# Nanobody design against 50S ribosomal protein L17

Target, 50S ribosomal protein L17 from Microascaceae: MAGGLVKYRHLSRKSSARKALLRSQVTALVMHEHIQTTYAKAKESQRLAEKLITLAKRNTVTSRKQVQGMLYTPHALLPRVFGELANRYKDRAGGYTRVTRTEPANIYDQAEYAILEFVDGPRDSRFMMTAMAVARDRARGVESTDITKKNVEKVTRLRGTEEFEKMVNRLKRRWGSALAENWEADPPHIAAKK

Starting nanobody, numbered sequentially along the chain: QVQLQESGGGLVQPGGSLRLSCAASGSTSDIIQMGWYRQDPGKGRELVALIRPFDPPNYAGSVKGRFTISRDNAKNTVYLEMSSLKPEDTAVYYCNAVELLFAPPKESFWGQGTQVTVSS

Folding the sequences together gives this model.
Amino acid sequence: MAGGLVKYRHLSRKSSARKALLRSQVTALVMHEHIQTTYAKAKESQRLAEKLITLAKRNTVTSRKQVQGMLYTPHALLPRVFGELANRYKDRAGGYTRVTRTEPANIYDQAEYAILEFVDGPRDSRFMMTAMAVARDRARGVESTDITKKNVEKVTRLRGTEEFEKMVNRLKRRWGSALAENWEADPPHIAAKK
Amino acid sequence: QVQLQESGGGLVQPGGSLRLSCAASGSTSDIIQMGWYRQDPGKGRELVALIRPFDPPNYAGSVKGRFTISRDNAKNTVYLEMSSLKPEDTAVYYCNAVELLFAPPKESFWGQGTQVTVSS
């Protein structure tokens, strides 16, 4: 093959804009524990967020430099990344994040949207949805389903039963009459279809 | 809880401009979306514009090119710049904020509304 050229020079503009977007999304994820964006963007940011946690757990001079390049405002966020986040996942081999599809907001928005979140954190949707299901069951005076009981086991294994019960009681206070009356929607993470 | 305060409505002639503001207060850290809806007399509320942090704004077809939604994150305030106003734009305009506790359901908060009247 004589004189073939690889056409990569036009990718630099897309790559720079893509890098800026991903950096902003990972920054927001570290700050807020969850973000909403399109499903495609969430999956791209998920890969970087997983890498960020792996680097945080490694905690070397090199890994700190790499994390600084992944974040806007690194001075404010590095202590959180290398402290709380690294410690949260020290015994987990991977799967530090979750992407959950959501429905479009309206008829003019055809993009499939998703929530990207850190698992087992203060905003963990599975933990909160399981607590909401239990609060609903208790408000109605019924025994939780086997699916709900399995989810309780999963979410309390790492964060403990005491924290879970506090959340259940908080949700009962906040959502009381609505939980008792007609809460019929299945939470997306704890609803195994029957 | 999130509380929303709208302002900027009023009476304007066709072709004129208005700027609506919506200030969010309270526990705003979980807001993932803000937007403007409007309600014509005798109809339900319809979407005008949405803004999310990482995606382009969305607009109803009837206002695209004439209205611009923007957000000032420091003030937790969303704006709707309305230009080339038509009598058909006459409505009560409502600010909406969506808070994510679970997905789904999301929790929505609404302002009290601000009247926009376009007439000669």

Every structure, and every gain, loss or tie in binding, was estimated by computation rather than measured.

## Step 1: N58→Y and L100→D

Within the binder, N58→Y in CDR2 and L100→D in CDR3 together decreased predicted affinity. The swaps added an aromatic ring and replaced a hydrophobic side chain with an acid. Neither the start nor the variant could be placed reliably on the target, so no contacts explained the loss.

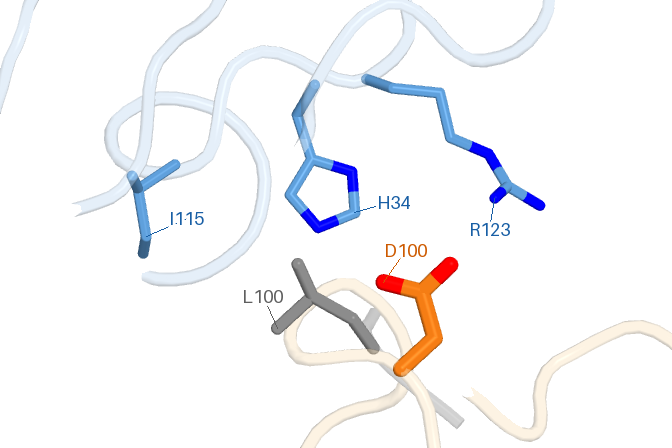
L100→D near target H34, I115 and R123, with the old side chain in gray, the new one in orange and target residues in blue. Only one of the repeated predictions is pictured each time, with dashes for its possible hydrogen bonds; a bond that most other predictions lack is treated as absent in the text.

## Step 2: S29→D and K106→R

With S29→D in CDR1 and K106→R in CDR3, modelled binding dropped. One swap added a negative charge and the other enlarged a positive group. The binding mode remained uncertain, leaving the cause unknown.

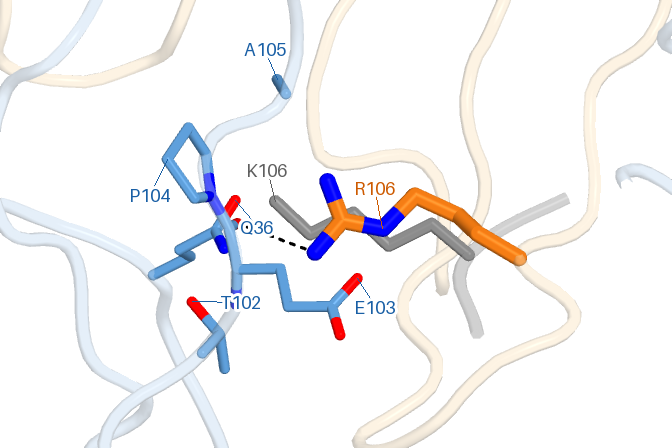
K106→R near target Q36, T102 and E103.

## Step 3: L101→Q

The L101→Q variant, in CDR3, was predicted to bind more weakly than the working design, which was still the start. This position may prefer a hydrocarbon to a polar amide, though there was no dependable structure to confirm it.

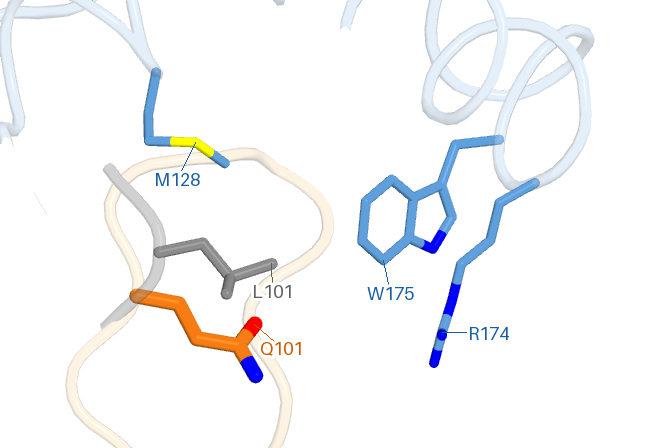
L101→Q near target M128, R174 and W175.

## Step 4: P105→Y and S108→R

Within CDR3, P105→Y and S108→R greatly increased predicted affinity. The binder, previously hard to place, now had a defined pose, with its Y105 against target P187 and its R108 just grazing target A105. Aromatic rings pair well with proline, and removing the binder's own proline may have let the loop rearrange. Neither swap was tested alone, and both entered the working design.

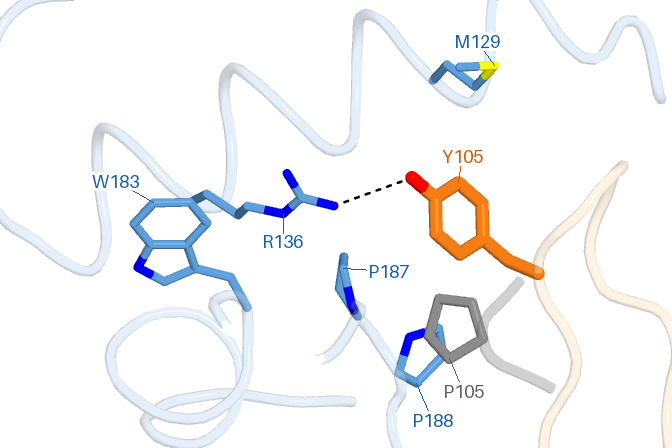
P105→Y near target M129, W183, P187 and P188.

## Step 5: F54→S

With F54→S in CDR2, modelled binding fell sharply. Binder F54 had nestled among target L21, S24, Q25, I35 and T37, its backbone hydrogen-bonded to target K41. Serine kept only Q25 and I35 and bonded to the target's Q36 backbone.

Binder D55 gained a hydrogen bond to target Q25 but lost its salt bridge to K41. Binder R52 lost its bridge to target D109, and binder D30 its bond to target H34. The ring probably both filled its site and steadied these polar pairs.

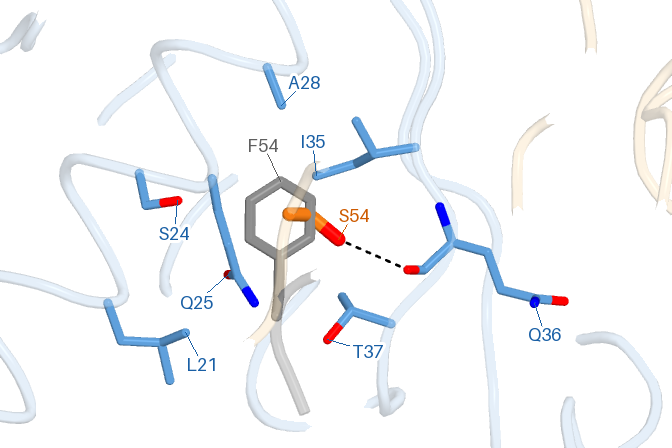
F54→S among target L21, S24, Q25, I35 and T37.

## Step 6: F54→Q

The F54→Q variant was predicted to bind far more weakly than the working design. Glutamine only brushed target L21, S24 and Q25. Binder R52 again lost target D109, and the binder's L101 backbone lost its hydrogen bond to target R123. A longer polar side chain was apparently no substitute for the flat, nonpolar ring.

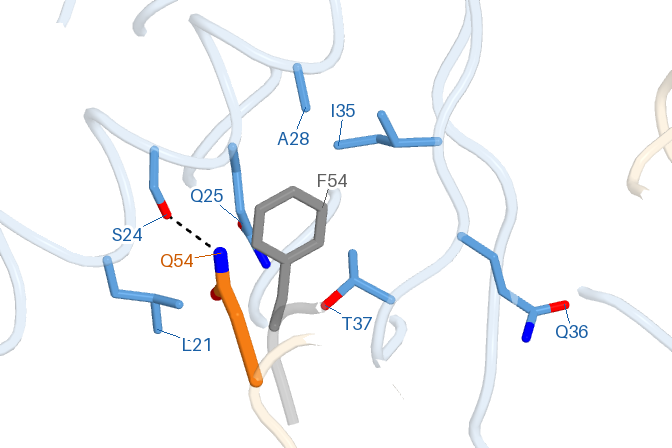
F54→Q among target L21, S24, Q25 and I35.

## Step 7: F54→Y and Y105→R

Within the binder, F54→Y and Y105→R decreased predicted affinity. Y54 lay against target Q25, A28, I35 and Q36, bonding to the Q36 backbone but leaving L21, S24 and T37. Binder R105 gave up target P187 and found no lasting partner.

Binder D30, L50 and D55 gained contacts with target R123, A105 and Q25 respectively, while binder R52 lost both D109 and Y113 on the target. The hydroxyl may have repositioned CDR2, but either swap could have caused the loss.

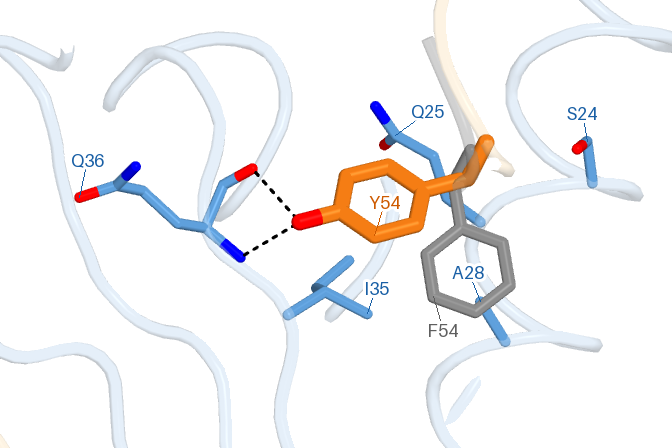
F54→Y near target S24, Q25, A28, I35 and Q36, with the old binder laid onto the new pose.

## Step 8: D55→I and L101→F

With D55→I in CDR2 and L101→F, modelled binding dropped steeply. Binder D55 had hydrogen-bonded to target T37, formed a salt bridge with K41 and touched Y113; isoleucine retained only Y113. Neighboring binder F54 gained target A28 but lost T37 and K41.

Binder F101 reached target M128, L171 and R174 but lacked leucine's backbone bond to R123. The added nonpolar contact seemingly could not make up for the polar links lost in both loops.

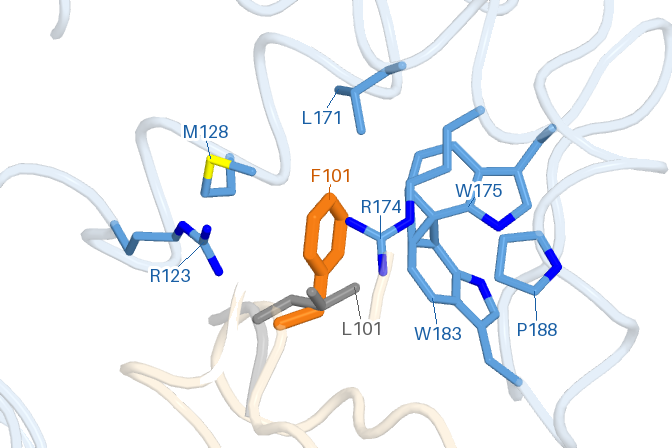
L101→F near target R123, M128, L171, R174 and W175.

## Step 9: L101→Y and Y105→R

The variant carrying L101→Y and Y105→R was predicted to bind much more weakly than the working design. Binder Y101 kept the backbone bond to target R123 and added M128, R174 and W175, while binder R105 met target W183 instead of P187. Binder P104 settled against target M129, and binder E107 hydrogen-bonded to target W175. These largely added contacts did not explain the decline.

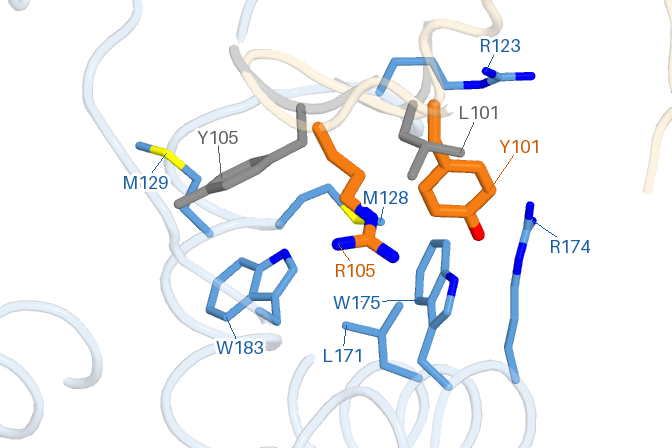
L101→Y and Y105→R near target R123, M128, R174, W175 and W183.

## Step 10: P104→V

Within CDR3, P104→V greatly decreased predicted affinity. Proline had made only glancing contact with target I115 and M129. Valine rested on target T102 instead, and binder A103 came away from target I115. Proline restricts the backbone, so its value probably lay in shaping the loop.

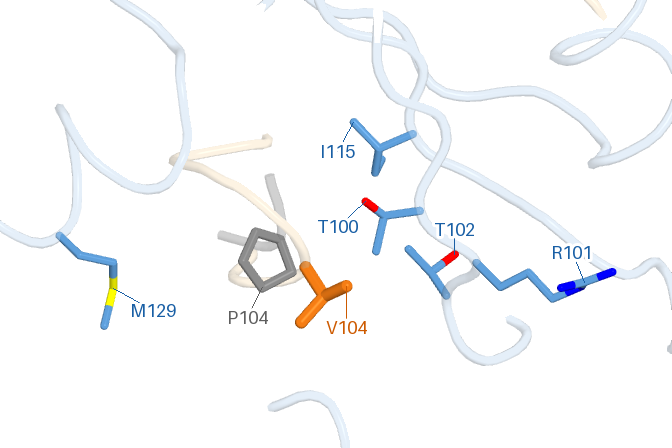
P104→V near target T100, T102, I115 and M129.

## Step 11: Y105→M and K106→D

With Y105→M and K106→D, modelled binding fell heavily. Binder Y105 had covered target P187, and binder K106 had hydrogen-bonded to target Q36 and lain along T102. The variant could not be positioned with confidence. Losing the ring or replacing a long cation with a short acid could each have unsettled CDR3.

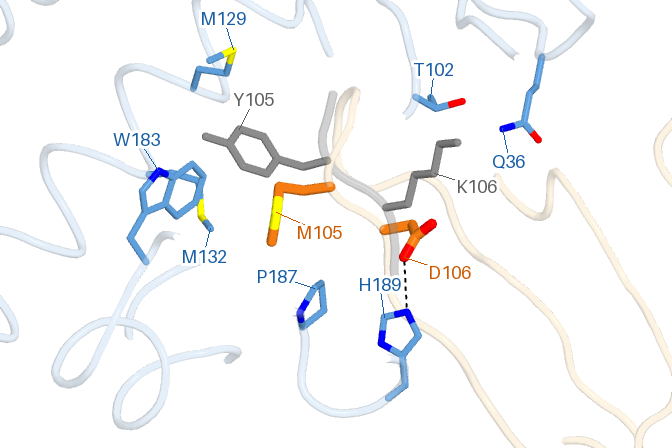
Y105→M and K106→D near target Q36, T102, W183 and P187.

## Step 12: L101→I

The L101→I variant was predicted to bind more strongly than the working design, and replaced it. Isoleucine preserved leucine's backbone bond to target R123 and added contact with W175, to which binder E107 also gained a hydrogen bond.

Branching closer to the backbone may have seated the side chain better. Touching W175 was not enough in itself, since the tyrosine variant in step 9 had also done so.

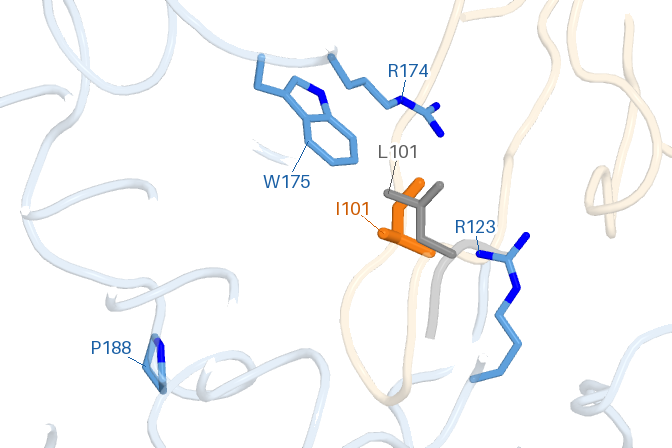
L101→I near target R123, R174 and W175.

## Step 13: D30→P and F102→L

Within the binder, D30→P in CDR1 and F102→L in CDR3 sharply decreased predicted affinity, and the pose became uncertain. Binder D30 had made a hydrogen bond to target H34 and a salt bridge to R123, neither of which proline's side chain could supply. Binder F102 had covered target S125, M128, M129 and M132, a methionine-rich surface suited to an aromatic ring. Either loss might have been decisive.

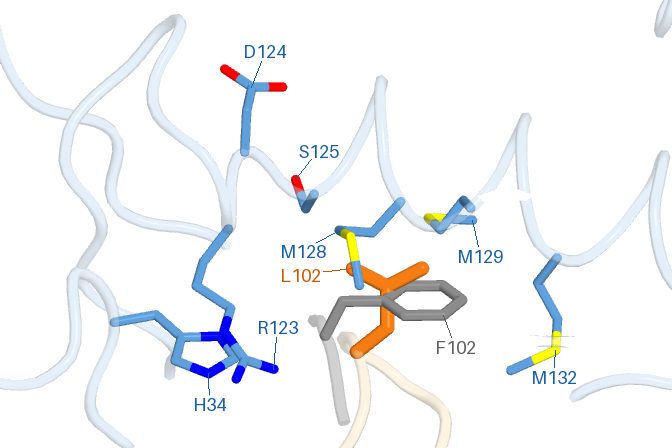
F102→L near target S125, M128, M129 and M132.

## Step 14: F54→P and L100→N

With F54→P and L100→N, modelled binding dropped a long way, and no reliable placement emerged. The swaps removed the binder's ring from the site around target L21 and I35 and put an amide where leucine had lain against target H34 and I115. Two hydrophobic anchors were probably weakened at once.

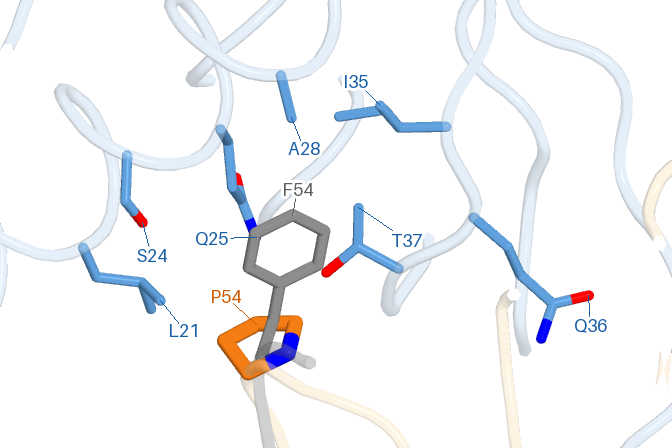
F54→P near target L21, Q25, I35 and T37, with the variant laid onto the earlier design's pose.

## Step 15: S29→R and L100→K

The variant carrying S29→R and L100→K was predicted to bind far more weakly than the working design, and its orientation was unresolved. Binder S29 had only skimmed target H32, whereas binder L100 had sat against target H34 and I115. Burying a charge there would likely be costly, although the arginine may also have contributed.

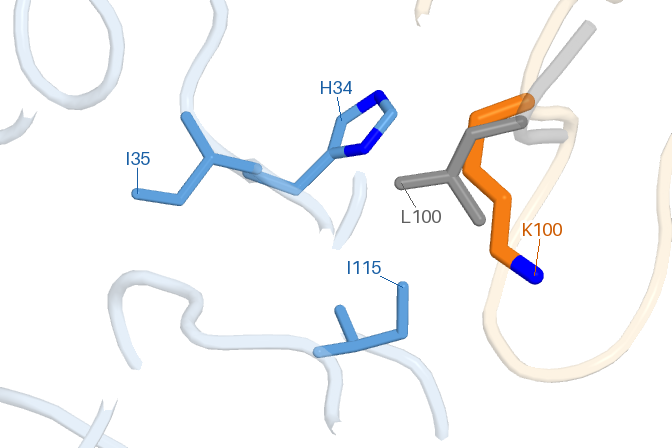
L100→K near target H34, I35 and I115.

## Step 16: F54→L

Within the binder, F54→L decreased predicted affinity. Leucine kept target S24 and Q25 but no longer reached L21, I35 or T37, while binder K106 gained a hydrogen bond to the target's E103 backbone. Hydrophobicity alone seemed insufficient without the ring's breadth.

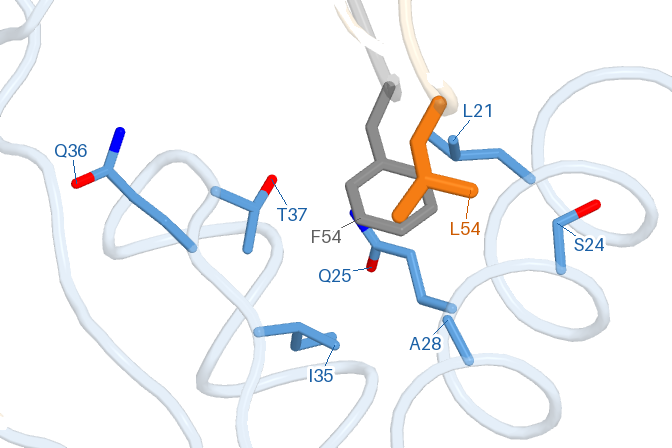
F54→L among target L21, S24, Q25, I35 and T37.

## Step 17: F54→M and F102→W

With F54→M and F102→W, modelled binding fell steeply. Binder M54 touched target S24, Q25 and A28 but missed L21, I35 and T37. Binder W102 met the same target residues as phenylalanine had. The contacts pointed toward position 54, but a cost from the bulkier tryptophan could not be excluded.

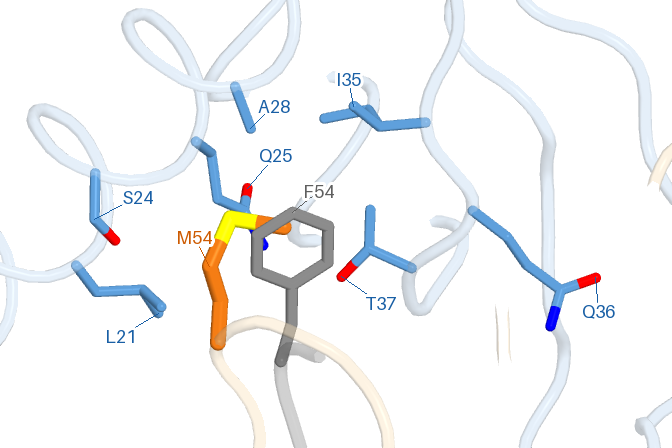
F54→M among target S24, Q25, A28 and I35.

## Step 18: S29→Y and L50→Y

The variant carrying S29→Y and, in CDR2, L50→Y was predicted to bind much more weakly than the working design. Serine and leucine had only brushed target H32 and N106 respectively. Now binder Y29 leaned on target R123 and R174, binder Y50 hydrogen-bonded to target D109, and the pose shifted.

Binder F54, P104 and Y105 gained contact with target A28, T100 and M129 respectively, but binder L47 lost target N106 and binder E107 no longer lay against target W175. The added bulk may have pushed the binder into a poorer fit.

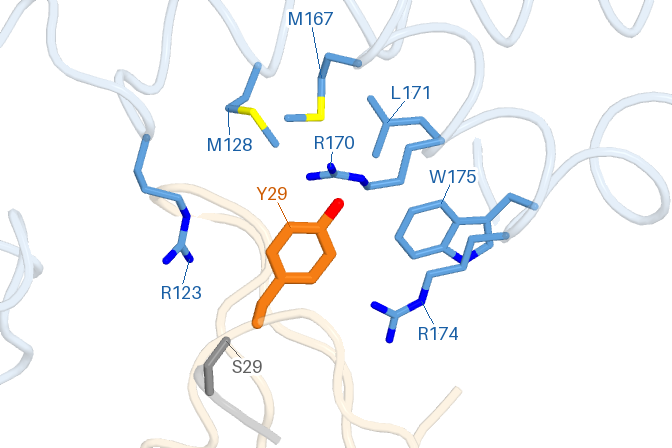
S29→Y near target R123, R174 and W175, with the old binder laid onto the new pose.

## Final design

The best design came from step 12 and carried L101→I, P105→Y and S108→R. It had a confidently modelled interface and was predicted to bind far better than the start.

Final sequence: QVQLQESGGGLVQPGGSLRLSCAASGSTSDIIQMGWYRQDPGKGRELVALIRPFDPPNYAGSVKGRFTISRDNAKNTVYLEMSSLKPEDTAVYYCNAVELIFAPYKERFWGQGTQVTVSS

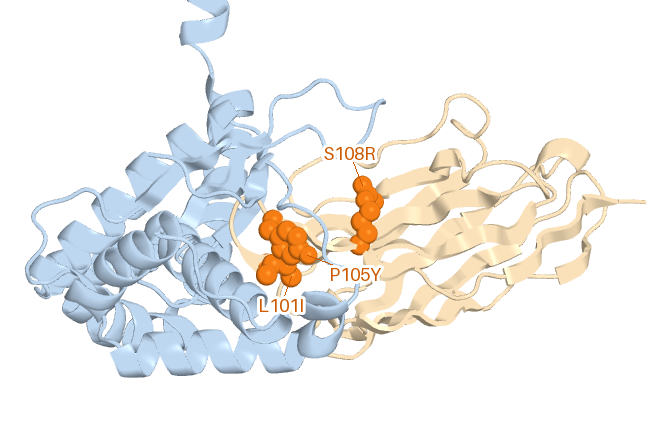
The final complex, with the target in pale blue, the binder in pale orange and side chains that differ from the start as orange spheres.

## What the predictions favored

In CDR2, the predictions favored phenylalanine at binder position 54, spanning target L21, S24, Q25, I35 and T37. Serine, glutamine and leucine each did worse as single swaps.

In CDR3, they favored a hydrophobic run: binder L100 on target H34 and I115, I101 on target W175 with its backbone bonded to R123, F102 on the target's methionines, and A103 on target T100 and I115. Binder P104 probably held this loop in shape. Binder Y105, which finally rested on target I190, arrived together with R108 in the largest gain.

Polar partners completed the modelled interface. Binder D30 paired with target H34 and R123, R52 with target D109 and Y113, K106 with target Q36 and T102, and E99 and E107 with target R174. E107 also bonded to target W175. Binder I32, framework L47 and D55 added contact with target Q36, N106/Y108 and Y113 respectively.

The clearest things to avoid were replacing binder F54 or P104 and putting glutamine at 101. Polar or charged residues at 100, aromatics at 101, extra bulk at 29 and 50, and changes to D30, D55, F102, Y105 or K106 also fared poorly, though only in paired swaps. New contacts often came with weaker predicted binding, so the models favored a close fit that left the existing anchors in place.